Q: The target is an EamA domain-containing protein from a viral metagenome, possibly just one domain of it.

Target sequence: MSYQDIGALIVTEIIGDFGFQKFANHGGLTSFFVGTSGYIGVVYFLIRSLQGSQILLVNAVWDGLSALIETLAAMIILGEYFDDPWKYLGIALIIAGLFFLKIPMKPQREFKFPRLF

Starting minibinder, 84 residues: DEKKELEEELKDFKLNAKIFKIQNTITAIINLLIIIYLIKNATPSTEKQAIATILILIPKQIAKDINFFFYTKDVEEHEEEVNQ

Predicted complex (target, then binder):
Amino acid sequence: MSYQDIGALIVTEIIGDFGFQKFANHGGLTSFFVGTSGYIGVVYFLIRSLQGSQILLVNAVWDGLSALIETLAAMIILGEYFDDPWKYLGIALIIAGLFFLKIPMKPQREFKFPRLF
Amino acid sequence: DEKKELEEELKDFKLNAKIFKIQNTITAIINLLIIIYLIKNATPSTEKQAIATILILIPKQIAKDINFFFYTKDVEEHEEEVNQ
Repeated sequence: MSYQDIGALIVTEIIGDFGFQKFANHGGLTSFFVGTSGYIGVVYFLIRSLQGSQILLVNAVWDGLSALIETLAAMIILGEYFDDPWKYLGIALIIAGLFFLKIPMKPQREFKFPRLF
Repeated sequence: DEKKELEEELKDFKLNAKIFKIQNTITAIINLLIIIYLIKNATPSTEKQAIATILILIPKQIAKDINFFFYTKDVEEHEEEVNQ
């Protein structure tokens, strides 16, 4: 698992989520294709992240980062600042959880597409 | 020694696959219940947010299922290396 794979995973997820959110609110075939293409990218970089790493660790990192980014995007894009300090505690716990995982970052390995057998 | 290290790595991969299968199955069930809830309780004022949530949950679950499939193939390849 590398910084490049994780970064690409999150970027493609953001693209997919925005595409599908736009499709849900305004429709349009273009928005649907943007969403679908984003999630194809998510699958690709998720497979890259598995090479040399455990599936539980990869998915814990993905779920944690996705939750953090979705929460921050809601605060910033929607203008929903929390008056409730408990929500800020929730964000802090997500960040602390990611630090406690002590994610092992390894140099990018040469990618080999797995067998389909 | 090298063979023993590979056998221990294979055991860890198999354990990780088993635990993830259970966790992913539970997650899939919970996601299905959430989708059913959103469909039953959608109102004209909340319909777009329900659709957006469903369109994000389904591809995410599919991505996890595909990830598990390729992980099991990686475990099979590793097992073949150990048995050679």

How does this design sit on the target?

A: Binder helix 2 supplies most of the interface, running from target A24 and N25, past Y39 and W62, to the loop around P114. Binder helix 1 rests against target Q54, I55 and L56. All structures and binding effects here are computed, and only experiments could confirm them.

Q: What does the binder mutation K64->I do in the first trial?

A: K64 lies against target W62 and forms a salt bridge with D63. With isoleucine, predicted affinity falls, so the start remains the current lead. The variant has no reliable pose, though losing the charge pair is a plausible cause.

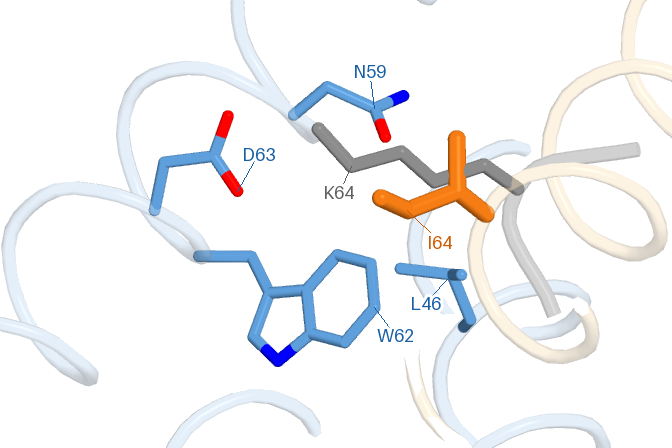
K64->I overlaid on the starting pose near target W62 and D63, with the old side chain gray, the new one orange and target residues blue. The close-ups each come from a single predicted structure, whose polar contacts are dashed; the discussion ignores those that don't recur across predictions.

Q: What about K48->N + I56->R?

A: K48 touches target N25 and hydrogen-bonds to its backbone, while I56 meets target D17. Computed binding is about unchanged, and neither mutation is kept. N48 contacts target A24 and N25 without that bond, while R56 stays on D17 and hydrogen-bonds to Q21. Gains and losses may cancel.

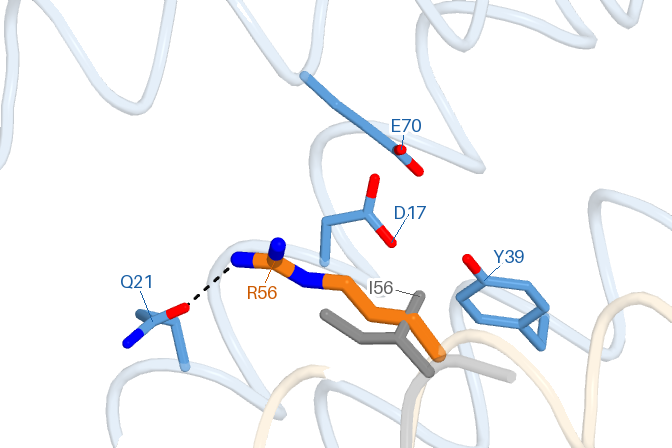
I56->R beside target D17 and Q21.

Q: How does F70->A + E80->S fare?

A: F70 nestles among target I47, F113, P114 and L116, and E80 pairs with target R115. The variant scores below the current lead and is dropped. It cannot be placed with confidence. Shrinking the ring and removing the charge could each hurt, and this trial cannot separate them.

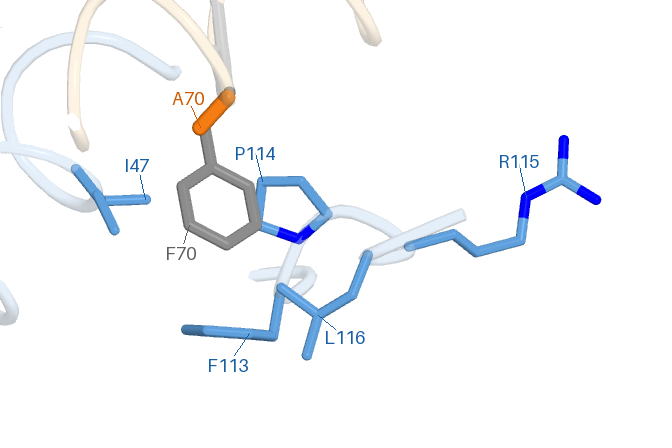
F70->A among target I47, F113, P114 and L116.

Q: And P59->F?

A: P59 sits against target F20 and Y39. The modelled interaction gets stronger, making this the current lead. F59 keeps both partners and reaches target F32 and T36, while binder Q49 gains a hydrogen bond to target Q21. Wider packing may help, as may removing proline, which cannot donate the backbone hydrogen bond a helix normally uses.

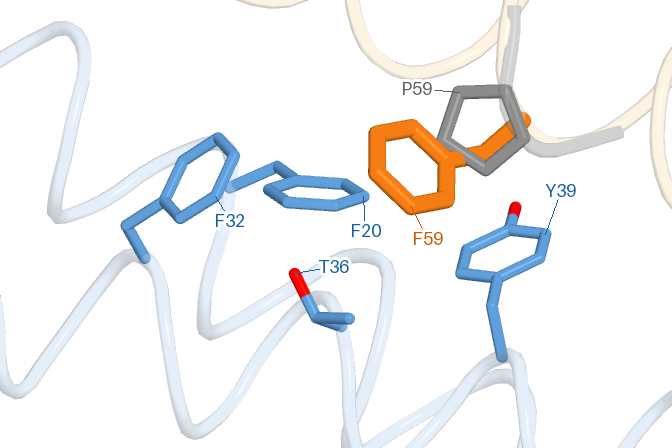
P59->F with target F20, F32, T36 and Y39.

Q: What happens with D74->L?

A: D74, late in helix 2, only grazes target P114. Predicted affinity rises, and the mutation is carried forward. L74 settles against target L50, F111 and P114, a nonpolar patch that probably suits leucine better than a carboxylate, which is costly to take out of water.

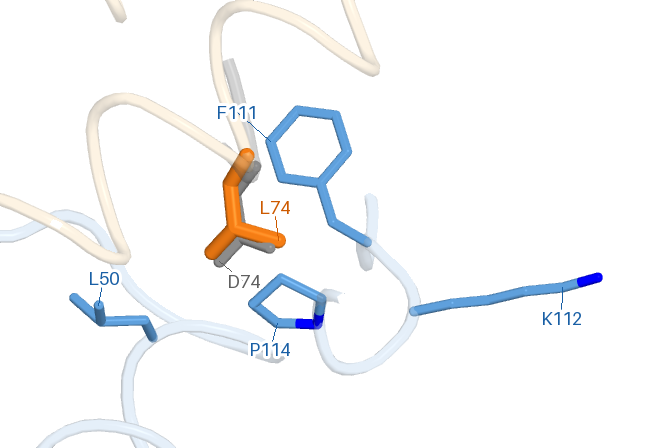
D74->L near target L50, F111 and P114.

Q: And its neighbour, K73->W?

A: In the current lead, K73 just brushes target P114. Computed binding goes down sharply, so lysine stays. W73 does lie against P114, but binder F13, N16 and Y71 all lose their packing with target Q54. The bulky ring may shift the binder, at a cost that new contacts elsewhere do not repay.

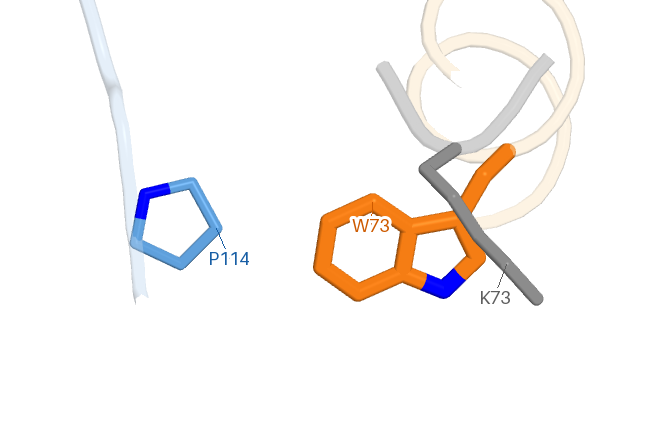
K73->W next to target P114.

Q: What comes of F13->M + F59->S?

A: Binder F13, in helix 1, contacts target Q54 and F111, and F59 contacts target F20, F32, T36 and Y39. The pair scores above the current lead and replaces it. M13 hardly reaches Q54, S59 retains only Y39, and binder A63 now meets target W62. These sparser contacts do not explain the gain, and neither mutation can be credited alone. Evidently position 59 can do without a large ring.

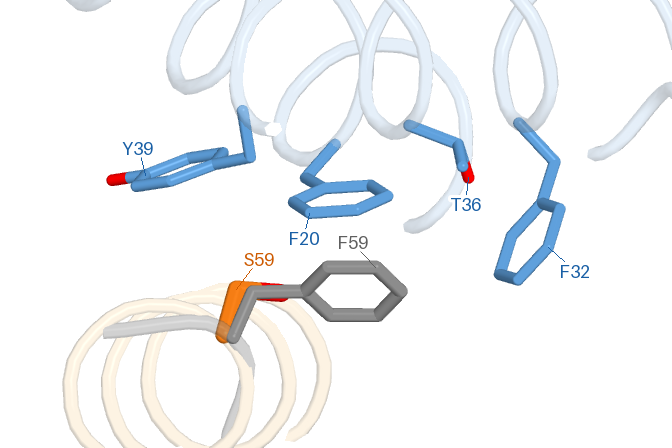
F59->S with target F20, F32, T36 and Y39.

Q: How about N16->E + N67->L?

A: N16 rests on target Q54 and L56, and N67 on target L46 and L50. Predicted affinity holds about level, so both asparagines stay. E16 adds hydrogen bonds to target Q54 and the I55 backbone. L67 adds target I47 and I55, but binder F68 loses I55, so the packing may partly be redistributed.

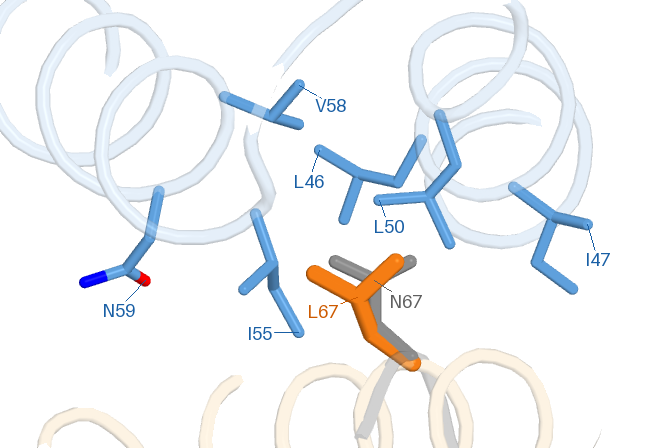
N67->L among target L46, I47, L50 and I55.

Q: What does N16->W do?

A: It replaces the same asparagine on target Q54 and L56. The modelled interaction gets much weaker, and the variant is set aside. W16 touches both residues still, but binder I19 loses target L56 and binder A63 loses target W62. Tryptophan may be too large to fit without displacing its surroundings.

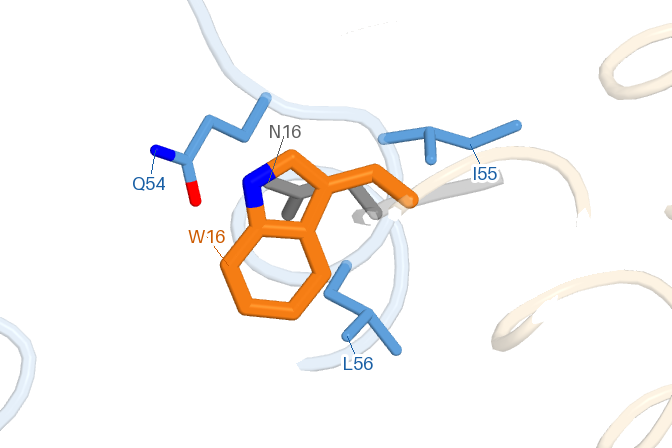
N16->W beside target Q54, I55 and L56.

Q: And S59->D + K64->T?

A: S59 touches target Y39, while K64 contacts target W62 and pairs with D63. This variant scores far below the current lead and is discarded. There is no dependable pose to inspect. Adding an acid and removing a base probably suits the acidic target surface poorly, though each mutation's share is unknown.

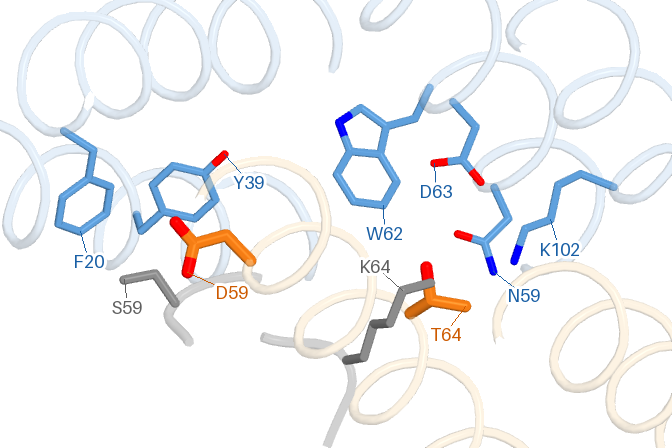
S59->D + K64->T near target F20, Y39, W62 and D63.

Q: What is the effect of I19->E?

A: I19, in helix 1, leans on target L56. Computed binding goes down, so isoleucine is retained. E19 still reaches L56, but a charged group is presumably a poorer partner for leucine than a hydrocarbon side chain is.

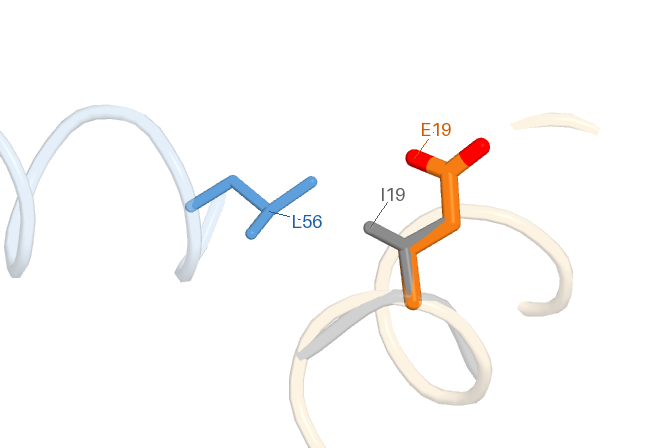
I19->E next to target L56.

Q: How does I56->L compare?

A: Binder I56 lies against target D17 and F20. The modelled interaction is much the same, and the current lead stands. Leucine keeps both contacts and adds target Y39, suggesting that either branching pattern fits at this size.

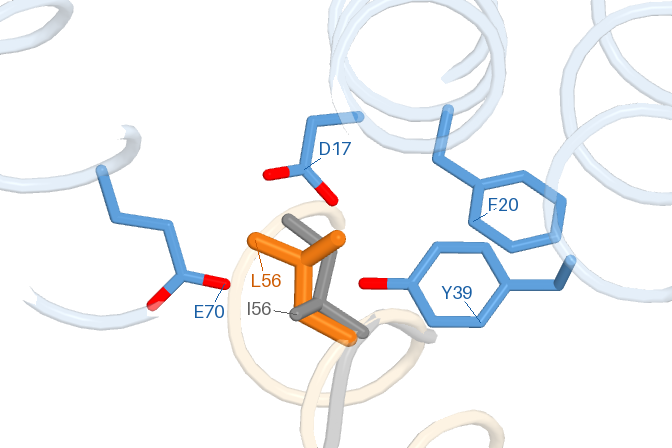
I56->L with target D17, F20 and Y39.

Q: What about K60->H?

A: K60 runs along target Y39 and W62, hydrogen-bonds to S66 and forms a salt bridge with E70. Predicted affinity hardly moves, and lysine stays. H60 keeps the aromatic neighbours and hydrogen-bonds to target E13 and Y39, which may make up for the polar contacts it gives up.

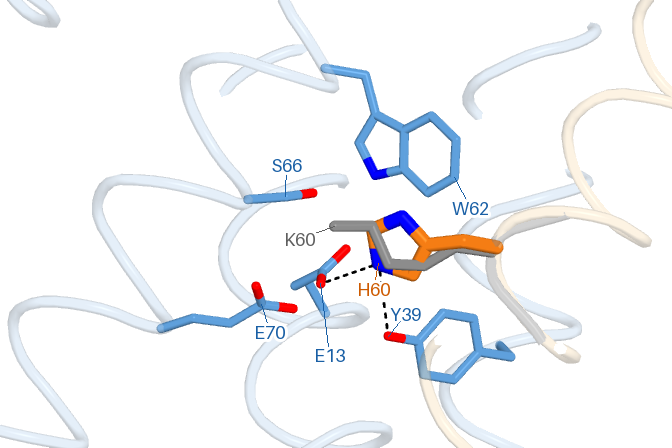
K60->H among target E13, Y39, W62, S66 and E70.

Q: And K64->L?

A: K64 has its contact with target W62 and its salt bridge to D63. Predicted affinity falls steeply, and the mutation is not kept. L64 preserves the W62 contact but cannot pair with D63, and binder N16 and F20 lose target L56. Nonpolar packing alone seems insufficient here.

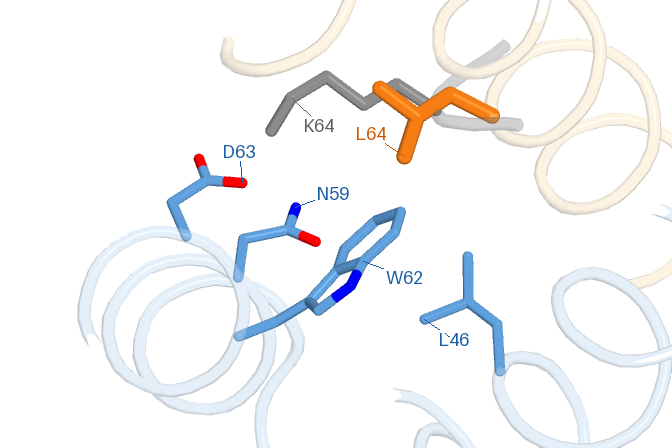
K64->L near target L46, N59, W62 and D63.

Q: What does K64->Y give?

A: The lysine on target W62 and D63 is again replaced. Computed binding goes down by a wide margin, leaving the current lead in place. Y64 meets W62 and even hydrogen-bonds to D63, but binder N16 loses its packing with target Q54 and L56. Taken with the other replacements here, this suggests that the positive charge matters and a neutral hydrogen bond is no substitute.

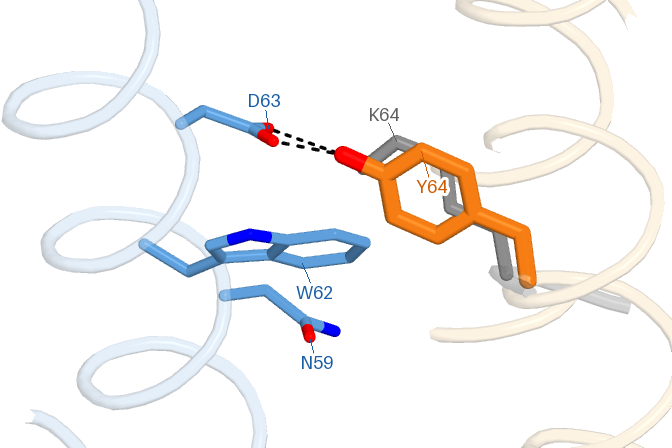
K64->Y beside target N59, W62 and D63.

Q: How does K60->R turn out?

A: K60 contacts target Y39, W62, S66 and E70. Arginine scores about level with the current lead and is not adopted. R60 keeps Y39, W62 and S66, and forms salt bridges with target E13 and D63 in place of E70. Having several polar partners within reach may be what makes this position adaptable.

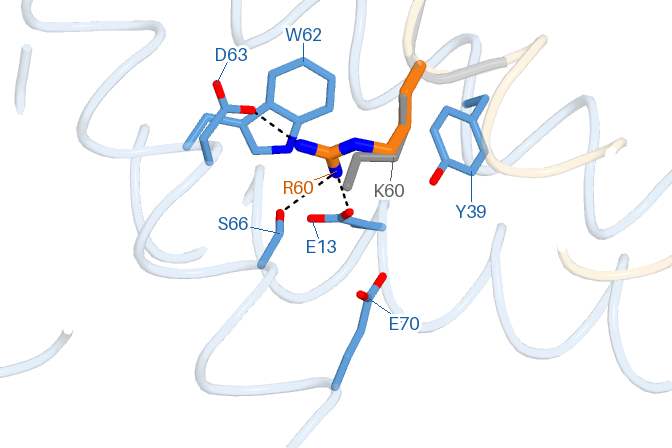
K60->R among target E13, Y39, W62, D63, S66 and E70.

Q: What happens with I19->Y + L74->Y?

A: I19 touches target L56, and L74 touches target L50 and P114. Computed binding stays about where it was, so neither is carried forward. The tyrosines preserve those contacts, and Y74 adds hydrogen bonds to target Q51 and the K112 backbone. The rings probably supply similar packing, while the new bonds may merely replace bonds to water.

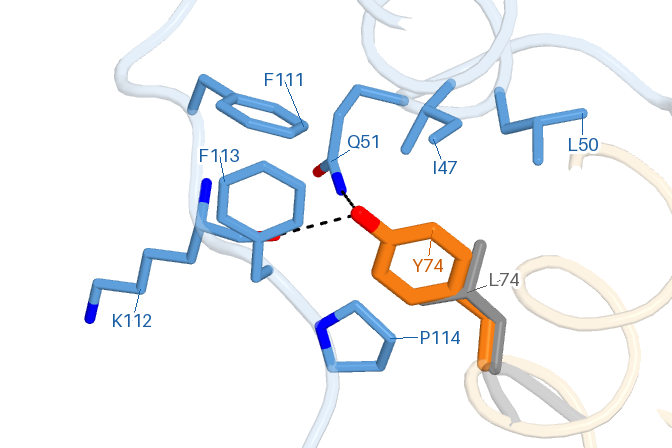
L74->Y near target L50, Q51, K112 and P114.

Q: And F68->Y?

A: F68 rests against target I55. Predicted affinity is essentially unchanged, and phenylalanine remains. Y68 makes the same contact, so its hydroxyl appears to add little.

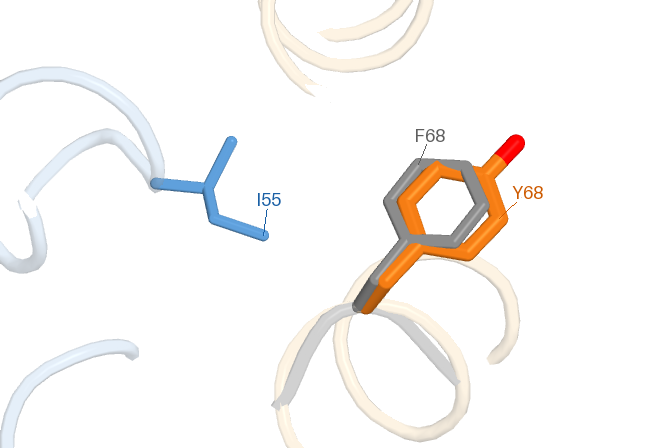
F68->Y next to target I55.

Q: Which design ranks highest overall?

A: The one carrying F13->M + P59->S + D74->L relative to the start. It scores far above the starting design, and its interface is predicted with confidence.

Its sequence: DEKKELEEELKDMKLNAKIFKIQNTITAIINLLIIIYLIKNATPSTEKQAIATILILISKQIAKDINFFFYTKLVEEHEEEVNQ

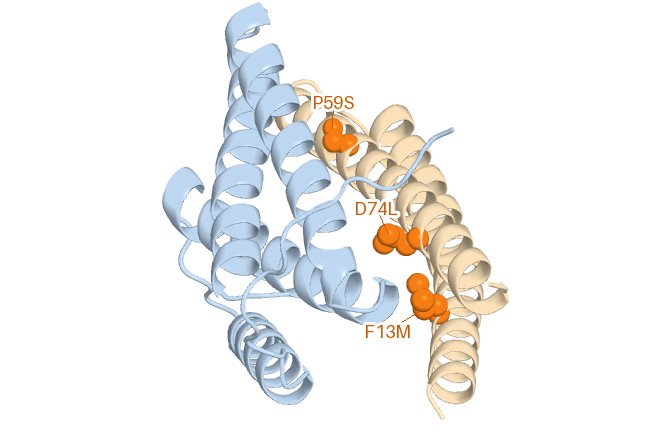
The whole final complex, with the target pale blue, the binder pale orange and the side chains of binder M13, S59 and L74 as orange spheres.

Q: What does this target want from a binder?

A: The predictions favor a long helix with a positively charged centre and nonpolar packing on either side. The clearest preference is for lysine at binder position 64, against target W62 and D63, since every variant lacking it scores lower. Position 60 is more forgiving, accepting lysine, arginine or histidine among the nearby target acids.

Toward the target loop around P114, they favor leucine over aspartate at binder position 74, with tyrosine tolerated in a paired change. Binder F70 on that loop and E80 opposite target R115 look worth keeping, though they are tested only together. At position 59, facing target Y39, phenylalanine outranks proline, and serine does better still when accompanied by M13.

On binder helix 1, the predictions favor a modest side chain at 16 and a hydrophobic one at 19, both against target L56. They argue against tryptophan at 16 or 73, glutamate at 19, and trading away the charge at 64.